# Reading a minibinder's interface with structural protein P5

The starting design is a 64-residue minibinder that lays its third helix against structural protein P5, with its N-terminal end resting on a target loop.

Target sequence: MGTTGTPRGVRNNNPGNIDRTSTPWQGEDRSAAAVTREGRFCVFLTPQAGFRALAKTLLTYQRKHGLRTVKEIISRWAPPVENNTTAYVQQVATAVGVSPSEIIRLDNPVTLGRLASAIAKHENGGMYWNADVIAAGVAEALR

Starting binder: LEWSPEDFAFFARALRGELRTEEERREFLRRAERVRRDNVGAPNRDALEIFLEDAEDAIEEILA

Here is the predicted structure of the unmutated complex.
């Protein structure tokens, strides 16, 4: 049995299932044990670090790429070639409480937290983290 | 992503708070500019940008 019945993103403290690259994240576990156990995805030392990485990615989309809407953000996060992006966009927009094309501001910690939470829920097939953990990761990303 | 082991080690020192002088800040910025330029089309450029921002923030906090 390759898993313990717990979603990969939960086991890895990686709520966004962010792919590992040669570029390290703050709070990433890159020990030989972590890399051997998880061949593709980042492993984070804490769930707060994993939510920080997710929130930082979303902030970068807005700050560096000018993405302003759930539709734009999710289209970059989960491109159509690899995903059912339309369904993903709708699920996230509903969870955030906006239309897909409504302009949102990710410097607002409530909005960023809702967006990160919705993505984590979609990526893991459920919500496995309490609000305190999500809020801590978001606060670190905004600091 | 193309960076030398020397650049990676230098940036990692920044994240650990080991770069503490204005001269080191200027060197960081020079290397960061080159690495950004060399990786404009890289598939992991968003992660690279975040890494460099985190490293720069660490230096700026020390020098503040």
């Amino acid at each position: 049995m390759g898993t313990t019945g717990t979603p990969r993103g939960v086991r890895n403290n990686n709520p966004g299932n962010i792919d590992r690259t040669s570029t390290p994240w703050q709070g990433e576990d890159r020990s030989a044990a972590a890399v051997t156990r998880e061949g593709r995805f980042c492993v984070f030392l804490t769930p707060q670090a994993g939510f920080r990485a997710l929130a930082k990615t979303l902030l970068t989309y807005q700050r560096k790429h000018g993405l302003r809407t759930v539709k734009e953000i999710i289209s970059r996060w989960a491109p159509p070639v690899e995903n059912n992006t339309t369904a993903y966009v709708q699920q996230v927009a509903t969870a955030v409480g906006v239309s897909p094309s409504e302009i949102i501001r990710l410097d607002n910690p409530v909005t960023l937290g809702r967006l990160a939470s919705a993505i984590a829920k979609h990526e893991n097939g459920g919500m496995y983290w309490n609000a305190d953990v999500i809020a801590a990761g978001v606060a670190e990303a905004l600091r | 992503l193309e960076w030398s082991p020397e650049d990676f080690a230098f940036f990692a020192r920044a994240l650990r708070g080991e770069l503490r002088t204005e001269e080191e800040r200027r060197e960081f910025l020079r290397r960061a500019e080159r690495v950004r330029r060399d990786n404009v089309g890289a598939p992991n450029r968003d992660a690279l940008e975040i890494f460099l921002e985190d490293a720069e923030d660490a230096i700026e906090e020390i020098l503040a």

The site has two parts. The target loop from Thr21 to Gln26 offers packing surfaces to the binder's Leu1, Trp3, Phe8, Asn44, Ala47, Ile50 and Phe51. A helical surface presents the target's Arg52, Lys56, Lys64, His65 and Arg76 to the binder's Arg45, Asp46, Glu49, Glu53 and Asp54.

Every structure and binding outcome here is computed, and none is measured. Each round mutates the template, meaning the best design so far, and is judged against it.

## Around the target loop

Round 1: What does Ile50His do to the binder?

Prediction: It is predicted to bind far worse, so the starting design remains the template. The binder's Ile50 projects from helix 3 onto the target's Trp25, Lys56 and Thr60. With histidine there, no reliable bound arrangement emerges. A polar ring is probably a poor substitute for a branched hydrocarbon beside a tryptophan and the nonpolar stem of a lysine.

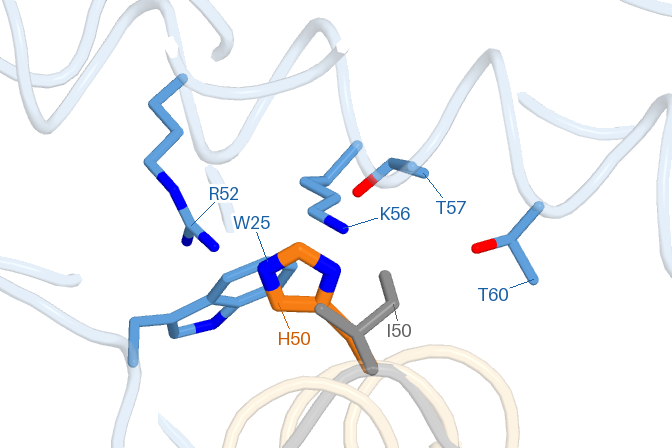
Ile50His overlaid on the template's pose, with the old side chain gray, the new one orange, and target residues Trp25, Arg52, Lys56, Thr57 and Thr60 blue. Dashes in these pictures mark polar contacts in a single prediction; the description keeps to bonds found in a majority of the models.

Round 2: How does Trp3Leu fare in the binder's N-terminal loop?

Prediction: The modelled interface improves greatly, and Leu3 joins the template. Tryptophan rests against the target's Thr23, whereas leucine only grazes it, and the binder's Ala47 loses its own contact with Thr23. These contacts do not explain the gain, though a smaller side chain may be easier to accommodate here.

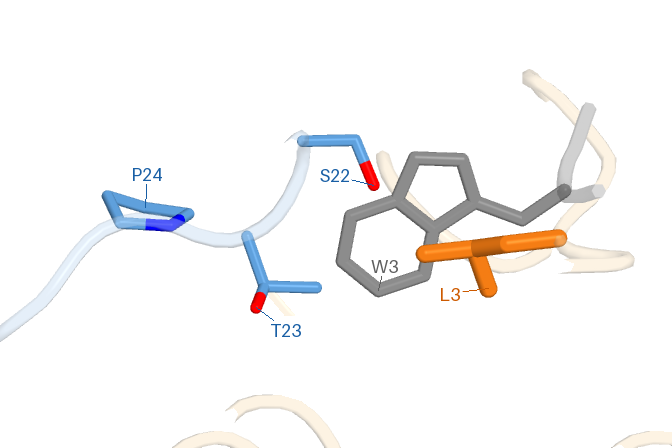
Trp3Leu beside the target's Ser22, Thr23 and Pro24.

## The basic surface and the edges of the site

Round 3: What happens with Asp46Asn, early in the binder's helix 3?

Prediction: The variant comes out far behind and is set aside. In the template, Asp46 lies against the target's Thr60, hydrogen bonds to His65 and forms a salt bridge with Arg76. The asparagine version cannot be placed with confidence. Since asparagine has nearly the same shape and can still hydrogen bond, the missing negative charge is the likely cause.

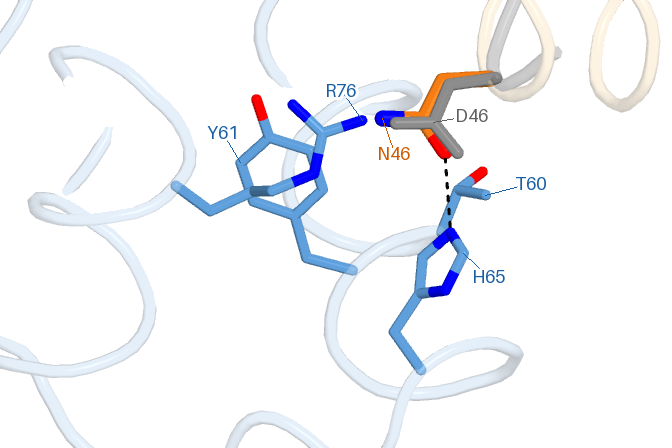
Asp46Asn with target residues Thr60, Tyr61, His65 and Arg76.

Round 4: What is the effect of Glu53Ile, farther along the same helix?

Prediction: It is computed to be unfavorable, and Glu53 stays. Isoleucine still touches the target's Lys64 but cannot form glutamate's salt bridge with it. Other contacts shift too. The binder's Asp46 trades the target's Thr60 and His65 for packing on Thr57 and a hydrogen bond to Tyr61. The binder's Ala47 meets the target's Trp25, while Asn44 leaves the target's Thr21. The new packing apparently does not repay what is lost.

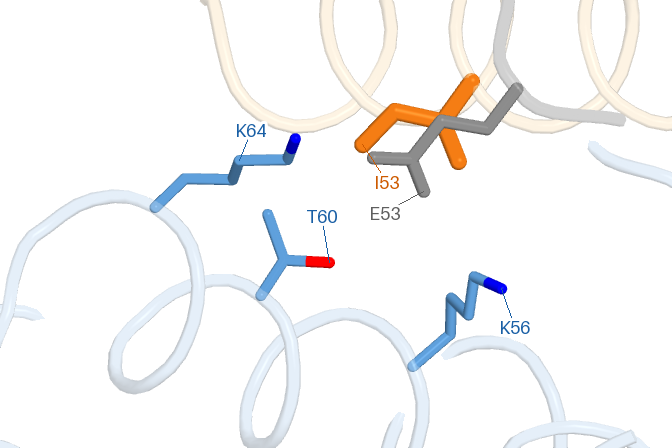
Glu53Ile facing the target's Lys56, Thr60 and Lys64.

Round 5: How does the binder respond to Phe8Ile in helix 1?

Prediction: It performs about the same in silico, and the template keeps Phe8. Phenylalanine leans on the target's Pro24, while isoleucine settles against Ser22. One modest loop contact seems to stand in for another, suggesting that an aromatic ring is optional here.

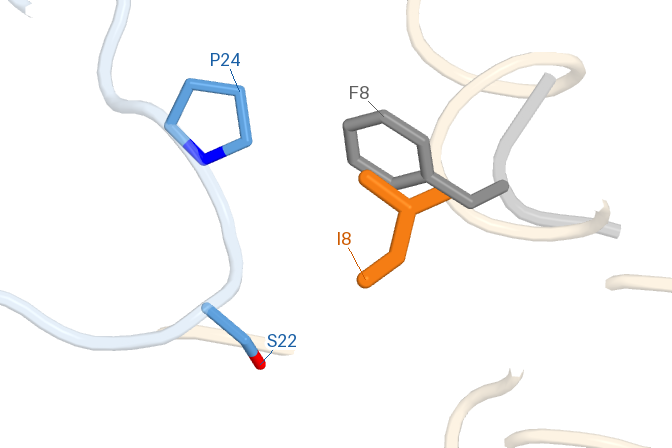
Phe8Ile next to the target's Ser22 and Pro24.

Round 6: What follows from Glu49His in the binder's helix 3?

Prediction: The modelled interface deteriorates sharply, so the mutation is dropped. Glu49 both lies along the target's Lys64 and pairs with its charge. The histidine variant finds no dependable pose. Histidine is shorter and mostly neutral, so it probably cannot reproduce that pairing.

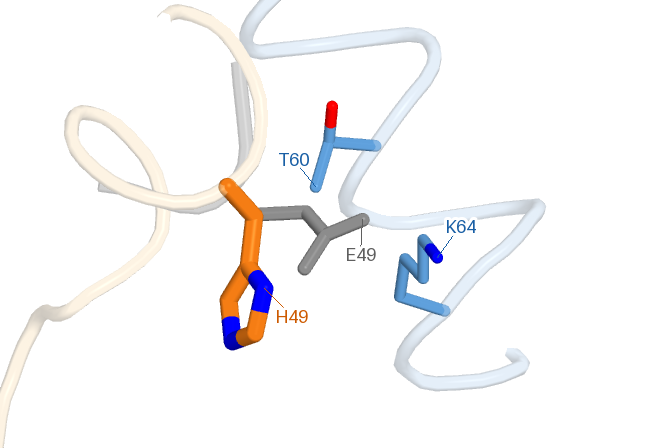
Glu49His with the target's Thr60 and Lys64.

Round 7: What about Arg45Pro, at the start of that helix?

Prediction: The variant underperforms in silico, leaving the template unchanged. The binder's Arg45 holds a positive charge near the target's equally positive Arg76. Proline removes that charge and hardly reaches Arg76. Meanwhile, the binder's Ala47 picks up the target's Trp25, and Asn44 loses the target's Thr21. Any relief from repulsion may be outweighed by proline's constraint on the backbone.

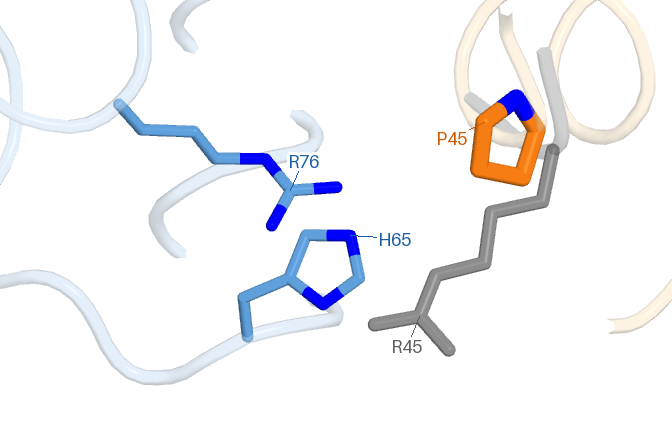
Arg45Pro near the target's His65 and Arg76.

Round 8: Where does Glu53Ser leave the binder?

Prediction: It is predicted to bind much worse and is not carried forward. Glutamate reaches from helix 3 to a salt bridge with the target's Lys64, while the serine variant has no convincing placement. Serine is both uncharged and short, so it may forfeit even the packing that isoleucine retains in round 4.

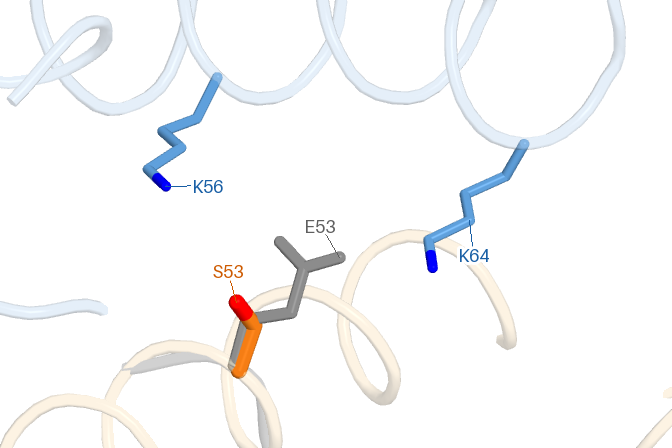
Glu53Ser alongside the target's Lys56 and Lys64.

## Opposite the target's His65 and Arg76

Round 9: What does Asp46Arg do?

Prediction: It is computed to be strongly unfavorable, and the template stands. The binder's aspartate engages the target's Thr60, His65 and Arg76, but with arginine the complex becomes too uncertain to read. A long, positive side chain would plausibly crowd this spot and repel Arg76.

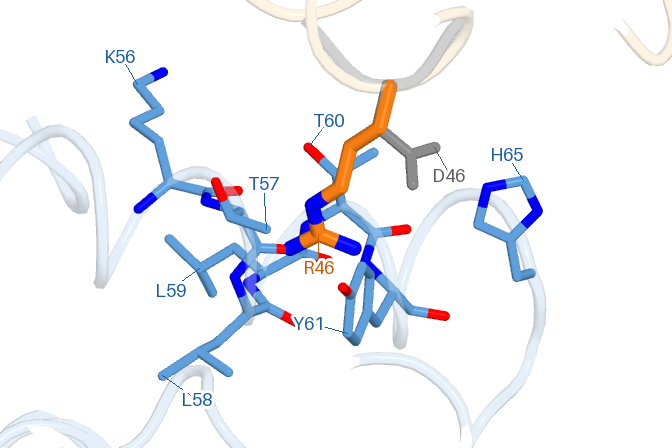
Asp46Arg superimposed on the template's pose, among target residues including Thr57, Thr60, Tyr61 and His65.

Round 10: How does the pair Arg45Glu/Asp46Glu fare?

Prediction: It comes out far ahead, and both mutations enter the template. The binder's Glu45 replaces a like-charge encounter with a salt bridge to the target's Arg76, and it also packs against and hydrogen bonds to His65. Glu46 preserves aspartate's contacts with the target's Thr60, His65 and Arg76 and adds packing on Tyr61. The binder's Ala47 and Glu49 also gain contacts with the target's Trp25 and Thr60, respectively.

Turning repulsion into attraction is an appealing explanation, especially as proline only removes the charge. The mutations arrive together, however, so neither can take the credit alone.

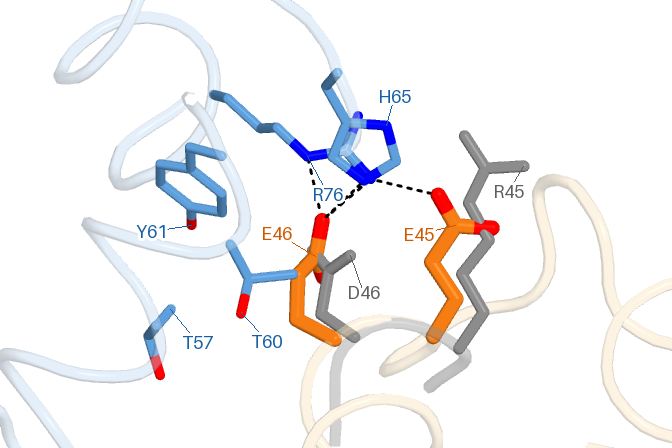
Arg45Glu/Asp46Glu with the target's Thr57, Thr60, Tyr61, His65 and Arg76.

## Along the face of helix 3

Round 11: What comes of Phe51Gln/Asp54Asn?

Prediction: The pair underperforms by a wide margin in silico, and neither mutation is kept. The binder's Phe51 covers the target's Thr23 and Pro24, and in this template Asp54 forms a salt bridge with the target's Arg52. With both turned into neutral amides, no trustworthy pose remains. Loss of the ring, the charge or both could be responsible.

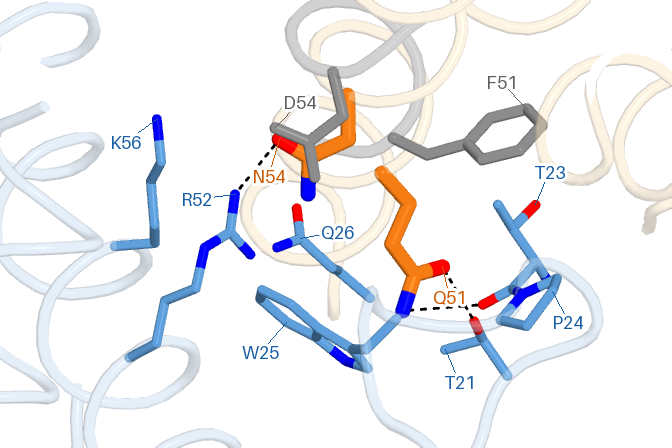
Phe51Gln/Asp54Asn amid target residues including Thr23, Pro24, Trp25, Arg52 and Lys56.

Round 12: How does Ile50Arg play out?

Prediction: The design is predicted to bind far worse, so Ile50 stays. Isoleucine nestles against the target's Trp25 and Lys56, whereas the arginine variant cannot be reliably positioned. As with histidine, a polar group seems ill suited to this spot, and a positive charge near Lys56 may add to the cost.

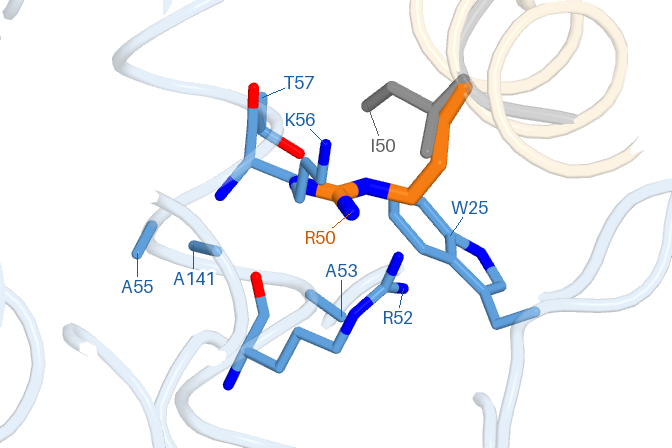
Ile50Arg laid onto the template's pose, with target residues including Trp25, Arg52, Lys56 and Thr57.

Round 13: What is the result of Glu46Gln/Ile50Asp?

Prediction: The modelled interface deteriorates severely, and the template is unchanged. The binder gives up the charge that pairs with the target's Arg76 and the hydrocarbon that meets Trp25 and Lys56, and no clear binding mode takes shape. Earlier rounds make both mutations suspect, though their effects cannot be separated. Even near the target's Lys56, a new acid does not rescue this combination.

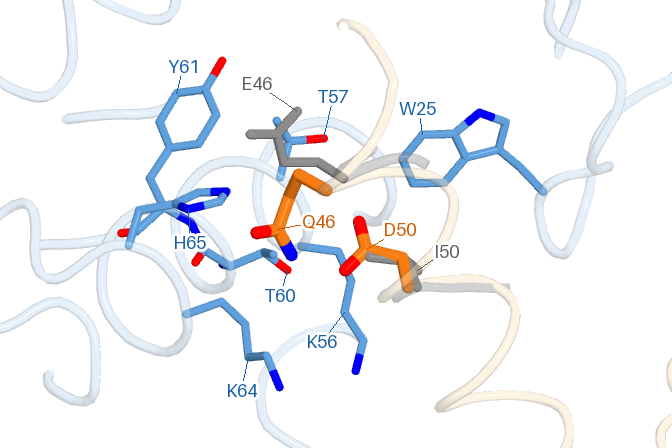
Glu46Gln/Ile50Asp overlaid on the template's pose, with target residues including Trp25, Lys56, Thr60, Tyr61 and His65.

## Helix 3 and the loop leading into it

Round 14: What happens with Asn44Ile/Glu49Tyr?

Prediction: The combination is computed to be highly unfavorable and is discarded. In the binder's loop, Asn44 touches the target's Thr21, while isoleucine makes no consistent contact. Tyr49 keeps glutamate's packing against the target's Thr60 and Lys64 but loses the salt bridge. Together with Glu49His, this suggests that charge matters at position 49, although the loop mutation may contribute.

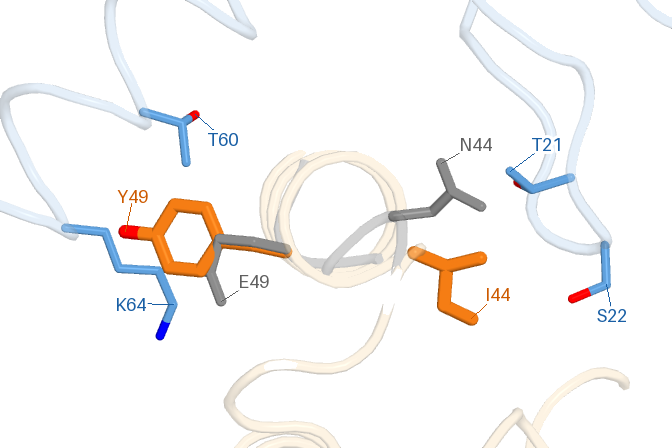
Asn44Ile/Glu49Tyr beside the target's Thr21, Ser22, Thr60 and Lys64.

Round 15: How does Glu46Gly/Asp54Glu compare with the template?

Prediction: It comes out far behind, and both mutations are dropped. The binder's Glu46 contacts the target's Thr60, Tyr61, His65 and Arg76, and Asp54 pairs with the target's Arg52. The variant has no well-defined placement. Glycine removes the side chain and tends to destabilize helices, making it the likelier culprit, but the longer acid at position 54 is not tested alone.

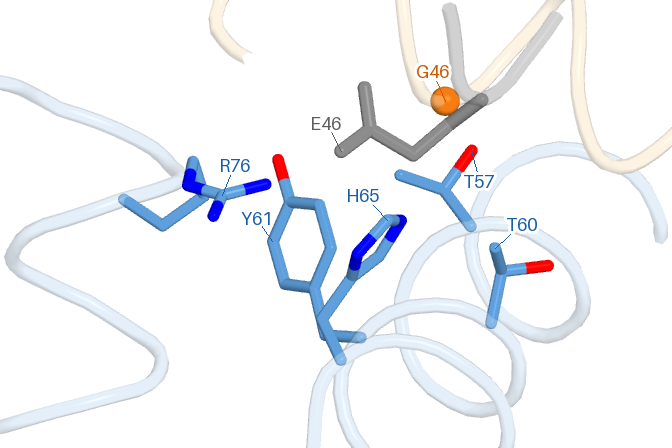
Glu46Gly with the target's Thr57, Thr60, Tyr61, His65 and Arg76.

Round 16: What is the effect of Asn44Gly/Glu46Asp?

Prediction: The variant outperforms the template in silico and replaces it. The binder's Gly44 only brushes the target's Thr21, where asparagine packs against it. Asp46 keeps glutamate's packing on the target's Thr60 and Tyr61, the hydrogen bond to His65 and the salt bridge with Arg76. The contacts offer no clear reason for the gain. Glycine might ease the turn into helix 3, but neither mutation is isolated.

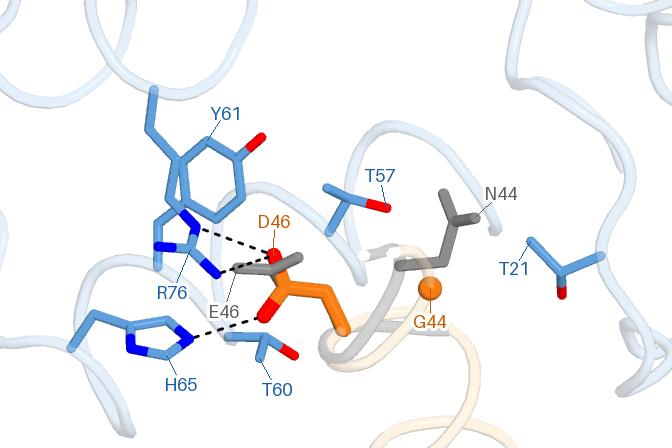
Asn44Gly/Glu46Asp with the target's Thr21, Thr57, Thr60, Tyr61, His65 and Arg76.

## What this target wants from a binder

The best design overall comes from round 16. It differs from the start by Trp3Leu/Asn44Gly/Arg45Glu, since position 46 is back to aspartate. It is predicted to bind far better than the starting design, with a confidently modelled interface.

Final binder: LELSPEDFAFFARALRGELRTEEERREFLRRAERVRRDNVGAPGEDALEIFLEDAEDAIEEILA

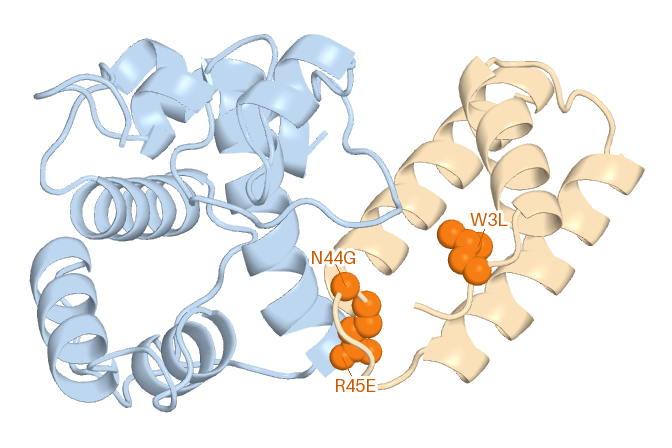
The whole final complex, with the target pale blue, the binder pale orange, and side chains that differ from the start as orange spheres.

The predictions favor an acidic helix facing the target's basic surface. Binder position 46 calls for aspartate or glutamate to engage the target's His65 and Arg76, and every variant without an acid there falls far behind. Glutamate is also favored at binder positions 49 and 53, near the target's Lys64, although Glu53 is not among the final model's contacts. The binder's Glu45 and Asp54 pair with the target's Arg76 and Arg52, respectively, but support for those choices comes from combined mutations.

Beside these charges, the predictions favor nonpolar packing. The binder's Ile50, against the target's Trp25 and Lys56, is the clearest case, with Ala47 and Phe51 covering more of the target loop. At the binder's edges, leucine is preferred to tryptophan at position 3, phenylalanine and isoleucine serve about equally at 8, and the best design has glycine at 44.

The predictions argue against neutralizing or reversing the helix's target-facing acids, putting a polar or charged residue at position 50, or placing proline at 45. What they favor is a helix that sets hydrophobic side chains against the target's Trp25 and its loop, with acids within reach of the surrounding lysines and arginines.